Researcher: The target is an IPT/TIG domain-containing protein, with this sequence: MATPCIKAISPSEGWTTGGATVIIIGDNFFDGLQVIFGTMLVWSELITPHAIRVQTPPRHIPGVVEVTLSYKSKQFCKGTPGRFIYTVKVQAQLF

The starting binder is a nanobody: QVQLQESGGGLVQPGGSLRLSCAASGSTFRFNVMGWYRQDPGKGRELVALITIDRITFYAGSVKGRFTISRDNAKNTVYLEMSSLKPEDTAVYYCNADRQGPGGRAEEFWGQGTQVTVSS

Here is the predicted structure of the unmutated complex.
Amino acid sequence: MATPCIKAISPSEGWTTGGATVIIIGDNFFDGLQVIFGTMLVWSELITPHAIRVQTPPRHIPGVVEVTLSYKSKQFCKGTPGRFIYTVKVQAQLF
Amino acid sequence: QVQLQESGGGLVQPGGSLRLSCAASGSTFRFNVMGWYRQDPGKGRELVALITIDRITFYAGSVKGRFTISRDNAKNTVYLEMSSLKPEDTAVYYCNADRQGPGGRAEEFWGQGTQVTVSS
């Protein structure tokens, strides 16, 4: 069995409030493969063996999180994780 | 209020081509993922193609190599160029887009659909 791996995430940034749709891009994806944003398990939808759709979880702190995969408590992509950048939506910039 | 408007459907002979367009109005917010789904009467909607804001594309196996999805982020518009059309491509085609919504859930939008009919 080939090991799931992440090659890219698109888009690779979003607001800390979460709820942004992103696509995890890679190889050897299958139904039941779980996506981890930092330490947060997220609901995911398999699109193809190369693409998983997720909605980003909210996070209190801005910054970069590592995105990894999990199945039955085994983690994948720890040496080559995806990266997602959380940013804060600044109210003053909306005026 | 976000509205998605499809255009470009119609009747075409097998082997022909069509270009679908879908423009989003009522929002300056960018859509992370836009796409096209299609549906025959009495069946569920099936994915045709998706495109991310970074223009990474994904296609259903049945259309790969024949259809091309693209987007114009400045116009909030997504396109589907269909070539080598077959009778089995006959369906209502729906535009889909989402944006970041409250409470950590994406807010999803659908167009009203445009009919594509492929027959001799």

How does it sit on the target?

Modeller: Every structure and binding effect here is a computed estimate, untested by experiment. With each chain numbered sequentially, the nanobody covers a face made mostly of strands. In CDR1, N32 meets target P11 and the backbone of T21, while V33 rests on T21 and I23. In CDR2, T52 and D54 hydrogen-bond to target S10, I53 lies against P11, and T52, I56 and F58 share the hydrophobic patch of I23, I25 and A51. Framework Y37 bonds to target R53. In CDR3, D98 bonds to target T21, while Q100 and A106 hold the stretch from W15 to A20.

Researcher: Taking that as the baseline, what does F29D do in CDR1?

Modeller: Predicted binding is weaker. F29 has no lasting contact with the target, and the mutant cannot be placed reliably, so the contacts do not explain the drop.

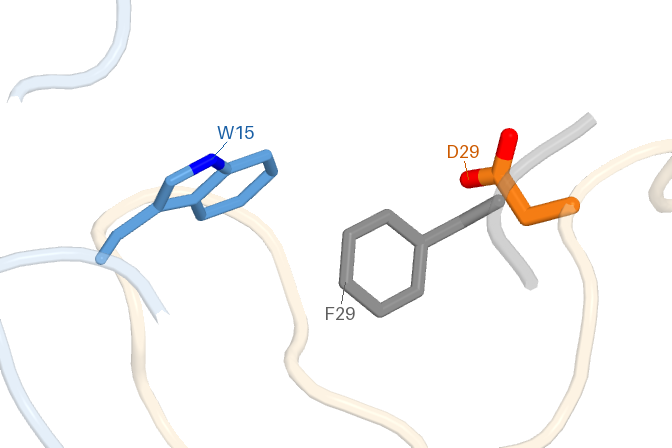
F29D near target W15, with the old side chain gray, the new one orange and the target blue. These views use one predicted model apiece and draw its polar contacts as dashes; the text counts only contacts that most of the models share.

Researcher: And I53Y, in CDR2?

Modeller: It comes out behind in the prediction. Isoleucine gives the ring of target P11 a compact nonpolar partner. Tyrosine may be too bulky there, though its own contacts are uncertain.

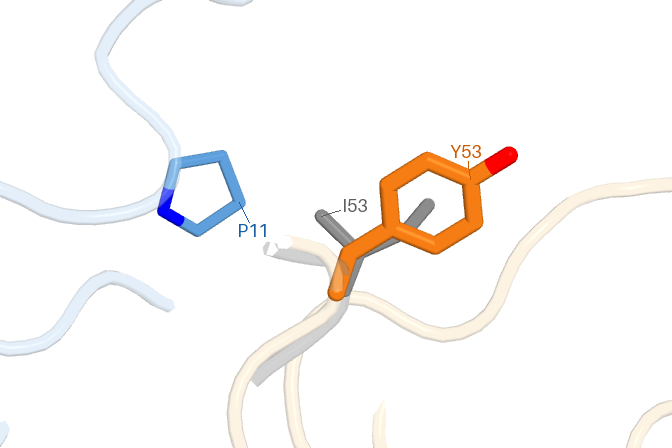
I53Y beside target P11.

Researcher: What about F29M, T52S and I56T together?

Modeller: Computed binding goes down sharply, with no dependable pose. Binder T52 bonds to target S10 and touches I23, and binder I56 covers I25. Serine keeps the hydroxyl but loses a methyl, and threonine is smaller and more polar than isoleucine. Thinner hydrophobic cover is a plausible cause, but the three effects cannot be separated.

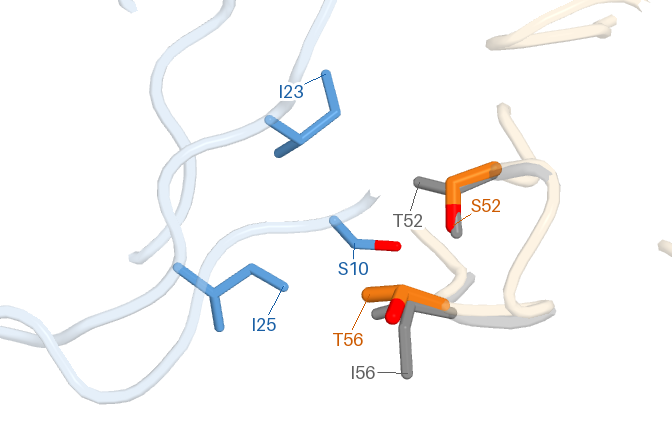
T52S and I56T overlaid on the baseline pose, with target S10, I23 and I25.

Researcher: How does a mutant with L50Q, T52Y and G101Y fare?

Modeller: It is much less likely to bind, by the model. Binder L50 only grazes target I47 and R53, and binder G101 grazes G19. The new contacts are unresolved. A large ring at 52 could crowd target S10, though added polarity at 50 or lost flexibility at 101 could also matter.

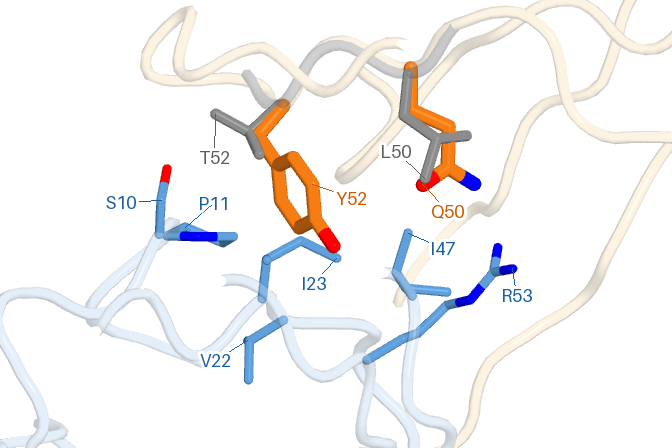
T52Y and L50Q overlaid on the baseline pose, with target S10, P11, V22, I23, I47 and R53.

Researcher: Suppose T52P is combined with R105E and A106S in CDR3.

Modeller: That mutant falls far behind in the prediction and has no clear placement. Proline removes the hydroxyl that bonds to target S10 and constrains CDR2. R105E reverses a charge at the fringe of target G19, and A106S makes the side chain against target Q55 polar. Any of these might contribute.

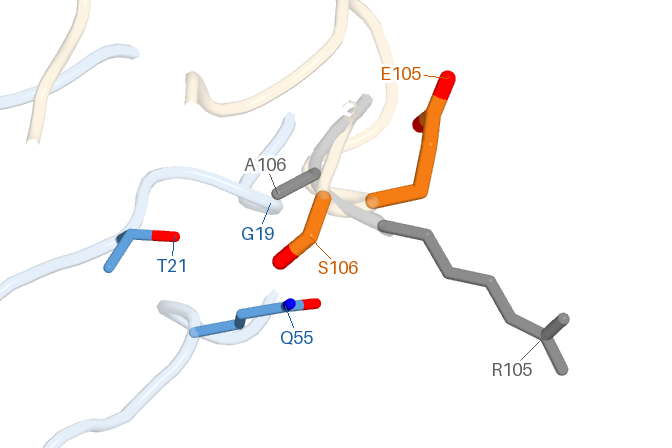
A106S and R105E overlaid on the baseline pose, with target G19, T21 and Q55.

Researcher: What happens with F29D, T57A and Q100M?

Modeller: Predicted binding is much weaker. Neither F29 nor T57 steadily touches the target, but binder Q100 nestles against W15, G18, G19 and A20, bonding to T17 and the G18 backbone. Methionine has similar length but lacks the amide for those bonds. Since F29D alone costs less, Q100M is a reasonable suspect, although T57A is not excluded and no reliable pose settles it.

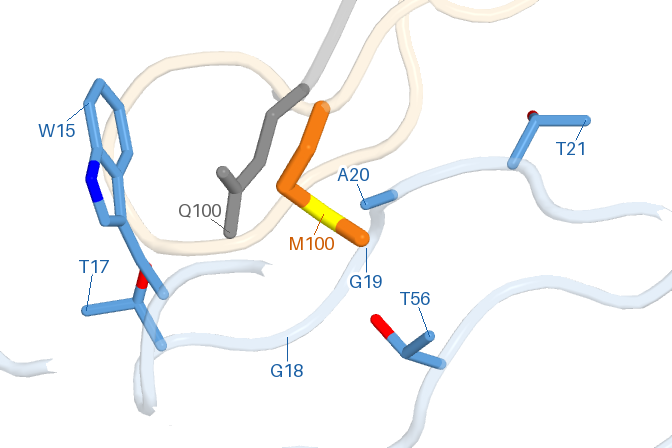
Q100M overlaid on the baseline pose, with target residues including W15, T17, G18, G19 and A20.

Researcher: And R99K alone?

Modeller: Computed binding goes down. This CDR3 arginine only brushes target G19, and lysine keeps its charge. The mutant's pose is uncertain, and the contacts offer no explanation.

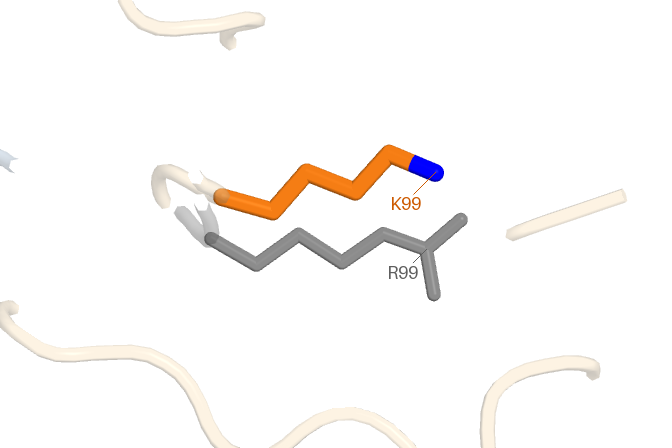
R99K, with no target residue near enough to be drawn.

Researcher: What do D54F, G101P and R105A do?

Modeller: By the model, they make the nanobody far less likely to bind. Phenylalanine cannot replace the hydrogen bond from D54 to target S10. Binder G101 and R105 merely skim target G19, but proline could reshape their loop. Without a trustworthy pose, both explanations remain inferences.

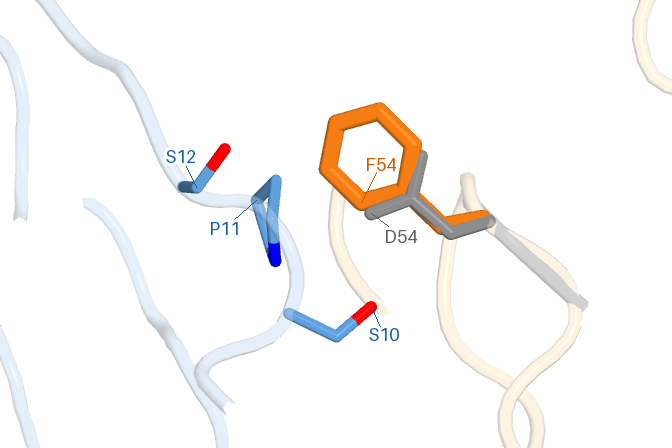
D54F overlaid on the baseline pose, with target S10, P11 and S12.

Researcher: How about F58W, in CDR2?

Modeller: It comes out far behind in the prediction. F58 lies across target I23, I25 and A51, whereas the tryptophan mutant finds no convincing fit. Both residues are aromatic, which suggests that the larger ring exceeds the available room.

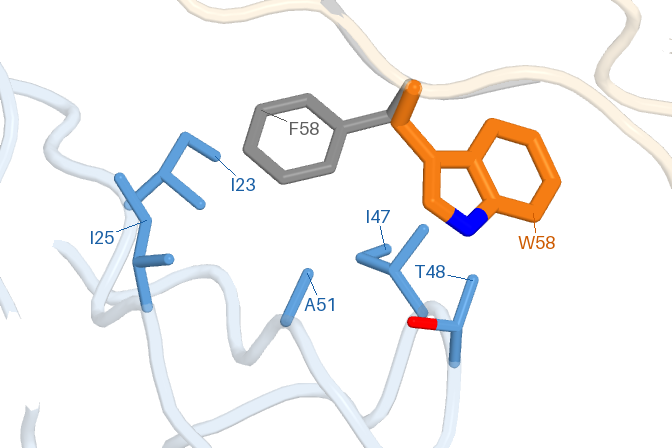
F58W overlaid on the baseline pose, with target I23, I25, I47, T48 and A51.

Researcher: And N32S with I56L and R105I?

Modeller: Computed binding drops steeply, leaving the new contacts unknown. Serine may not reach the target T21 backbone as N32 does, leucine presents different branching to target I25, and isoleucine removes a charge near target G19. No single change can be blamed.

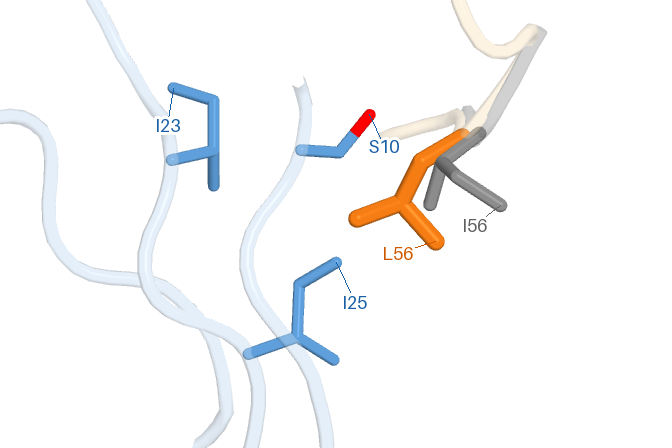
I56L overlaid on the baseline pose, with target S10, I23 and I25.

Researcher: What comes of F29L, D54N and R105K?

Modeller: Much weaker predicted binding, and no settled pose. Of the original residues, only D54 makes a firm contact, its bond to target S10. Asparagine can still hydrogen-bond but is neutral, so the charge may matter, though the accompanying changes cloud that reading.

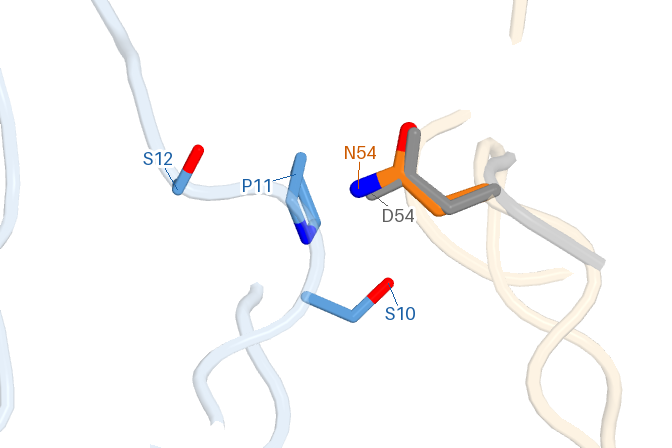
D54N overlaid on the baseline pose, with target S10, P11 and S12.

Researcher: What about I53T, D54L and A106K?

Modeller: The model makes this mutant far less likely to bind and cannot place it securely. Threonine offers target P11 less nonpolar surface, and leucine's side chain cannot bond to S10. Binder A106 pairs backbone to backbone with target G19 and touches Q55, a close approach that a long lysine might disturb.

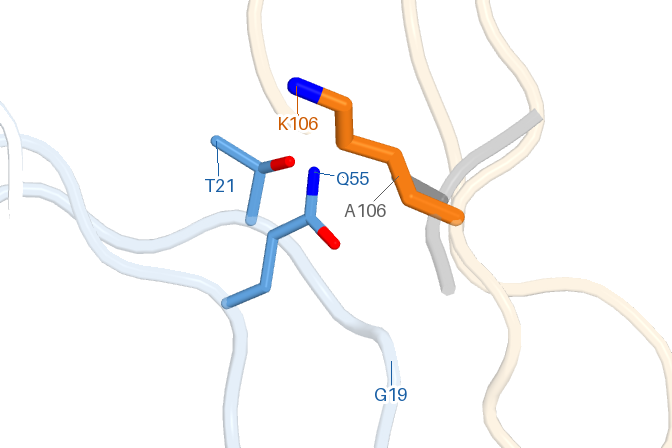
A106K overlaid on the baseline pose, with target G19, T21 and Q55.

Researcher: And D54E by itself?

Modeller: Predicted binding is stronger, and this mutant becomes the baseline. Glutamate keeps the bond to target S10, adds bonds to the side chain and backbone of S12, and rests against P11. One extra methylene appears to carry the same acidic group within reach of more donors.

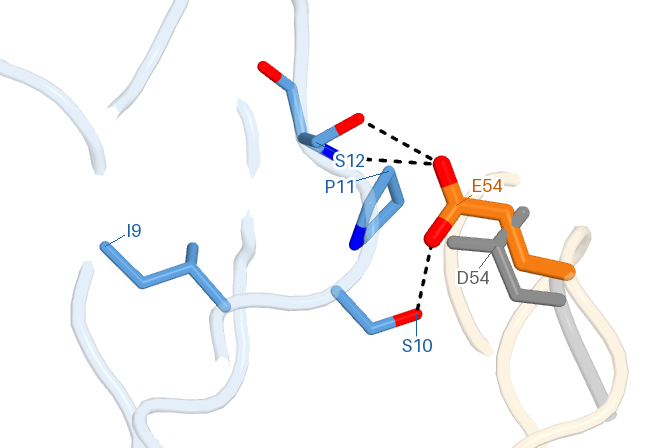
D54E with target I9, S10, P11 and S12.

Researcher: On that baseline, what does F58V do?

Modeller: Computed binding goes up substantially, so V58 is kept alongside E54. Valine retains the contact with target A51 but gives up I23 and I25. Meanwhile binder L50 settles against target I23, and binder T52 gains P11. Taken with the tryptophan result, this suggests that less bulk at 58 lets the neighbouring residues seat better.

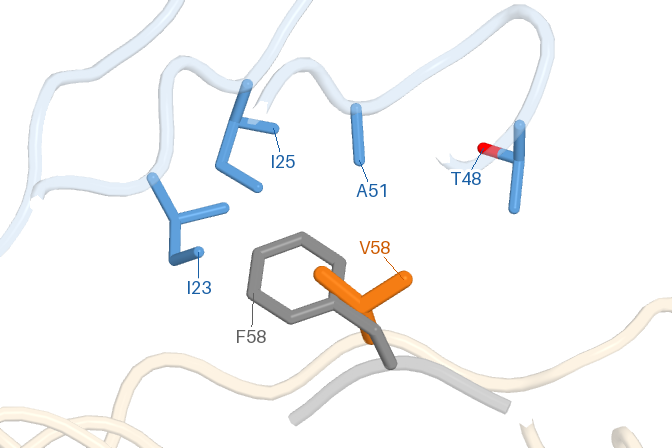
F58V with target I23, I25, T48 and A51.

Researcher: What if V33I, G101R and R105G are added?

Modeller: The mutant comes out ahead in the prediction, and all three join the baseline. Binder I33 keeps target T21 and I23 and also reaches P11. R101 lightly brushes target W15 and T17, where the baseline's glycine has no steady contact. G105 forms a backbone-to-backbone bond with target G18, replacing arginine's glancing contact with G19.

The unchanged binder P102 now lies against target W15 and K89 and bonds through its backbone to T17. In exchange, binder D98 and Q100 lose their packing against T21 and G19, respectively. Glycine's flexibility may help CDR3 resettle, but the gain belongs to the set.

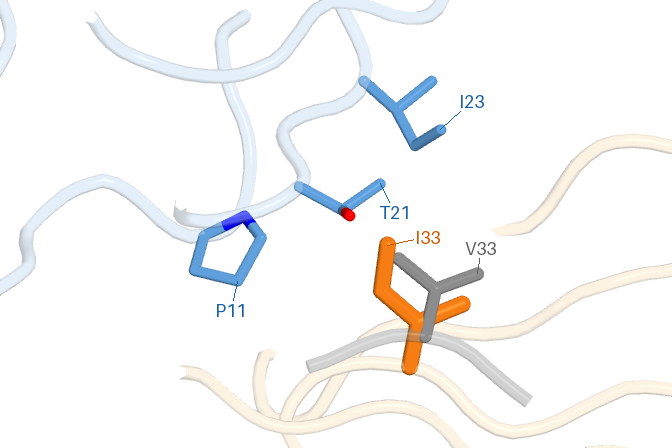
V33I with target P11, T21 and I23.

Researcher: And D98G on top of those?

Modeller: Predicted binding is far weaker, so D98 stays. Its side chain still hydrogen-bonds to target T21 in the baseline. Glycine removes that group and may also loosen CDR3, and the mutant has no reliable pose.

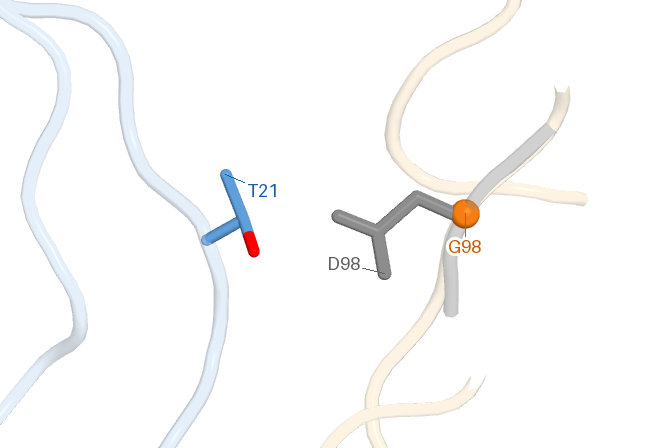
D98G overlaid on the baseline pose, with target T21.

Researcher: Which design is best overall?

Modeller: The one carrying V33I, D54E, F58V, G101R and R105G, which is far ahead of the start in the prediction and has a confidently modelled interface: QVQLQESGGGLVQPGGSLRLSCAASGSTFRFNIMGWYRQDPGKGRELVALITIERITVYAGSVKGRFTISRDNAKNTVYLEMSSLKPEDTAVYYCNADRQRPGGGAEEFWGQGTQVTVSS

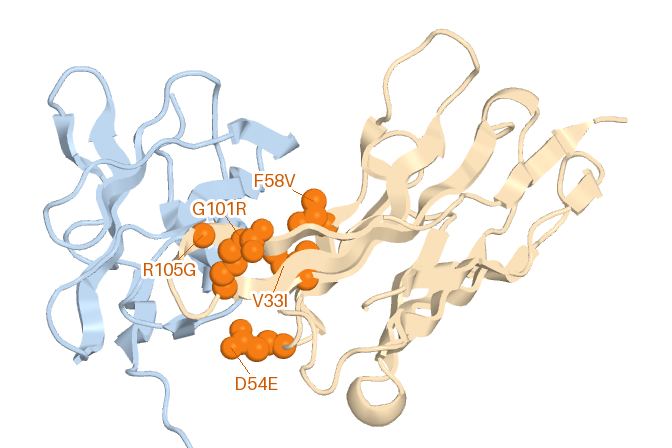
The final complex, with the target pale blue, the binder pale orange and the changed side chains as orange spheres.

Researcher: So what does this target want from a binder?

Modeller: The predictions favor modestly sized side chains over its hydrophobic patch, with hydrogen bonds around it. Binder I33, L50, I53, I56 and V58 together cover target P11, I23, I25 and A51. At 58, valine is preferred to phenylalanine, and tryptophan does worst. Target S10 and S12 suit an acid with glutamate's reach at 54, with the T52 hydroxyl also serving S10. Target T21 is partnered by the D98 carboxylate, and R53 by Y37. Along the target's W15 to A20 stretch, the favored design uses the amide of Q100 and the backbones of P102, G105 and A106.

The predictions argue against larger rings at 53 and 58 and against stripping the side chain from 98. Replacing T52 or Q100, or removing the acid at 54, also looks unfavorable, though that evidence comes only from combined changes. Sparse contact does not make a position free to vary, since F29D and R99K each weaken predicted binding.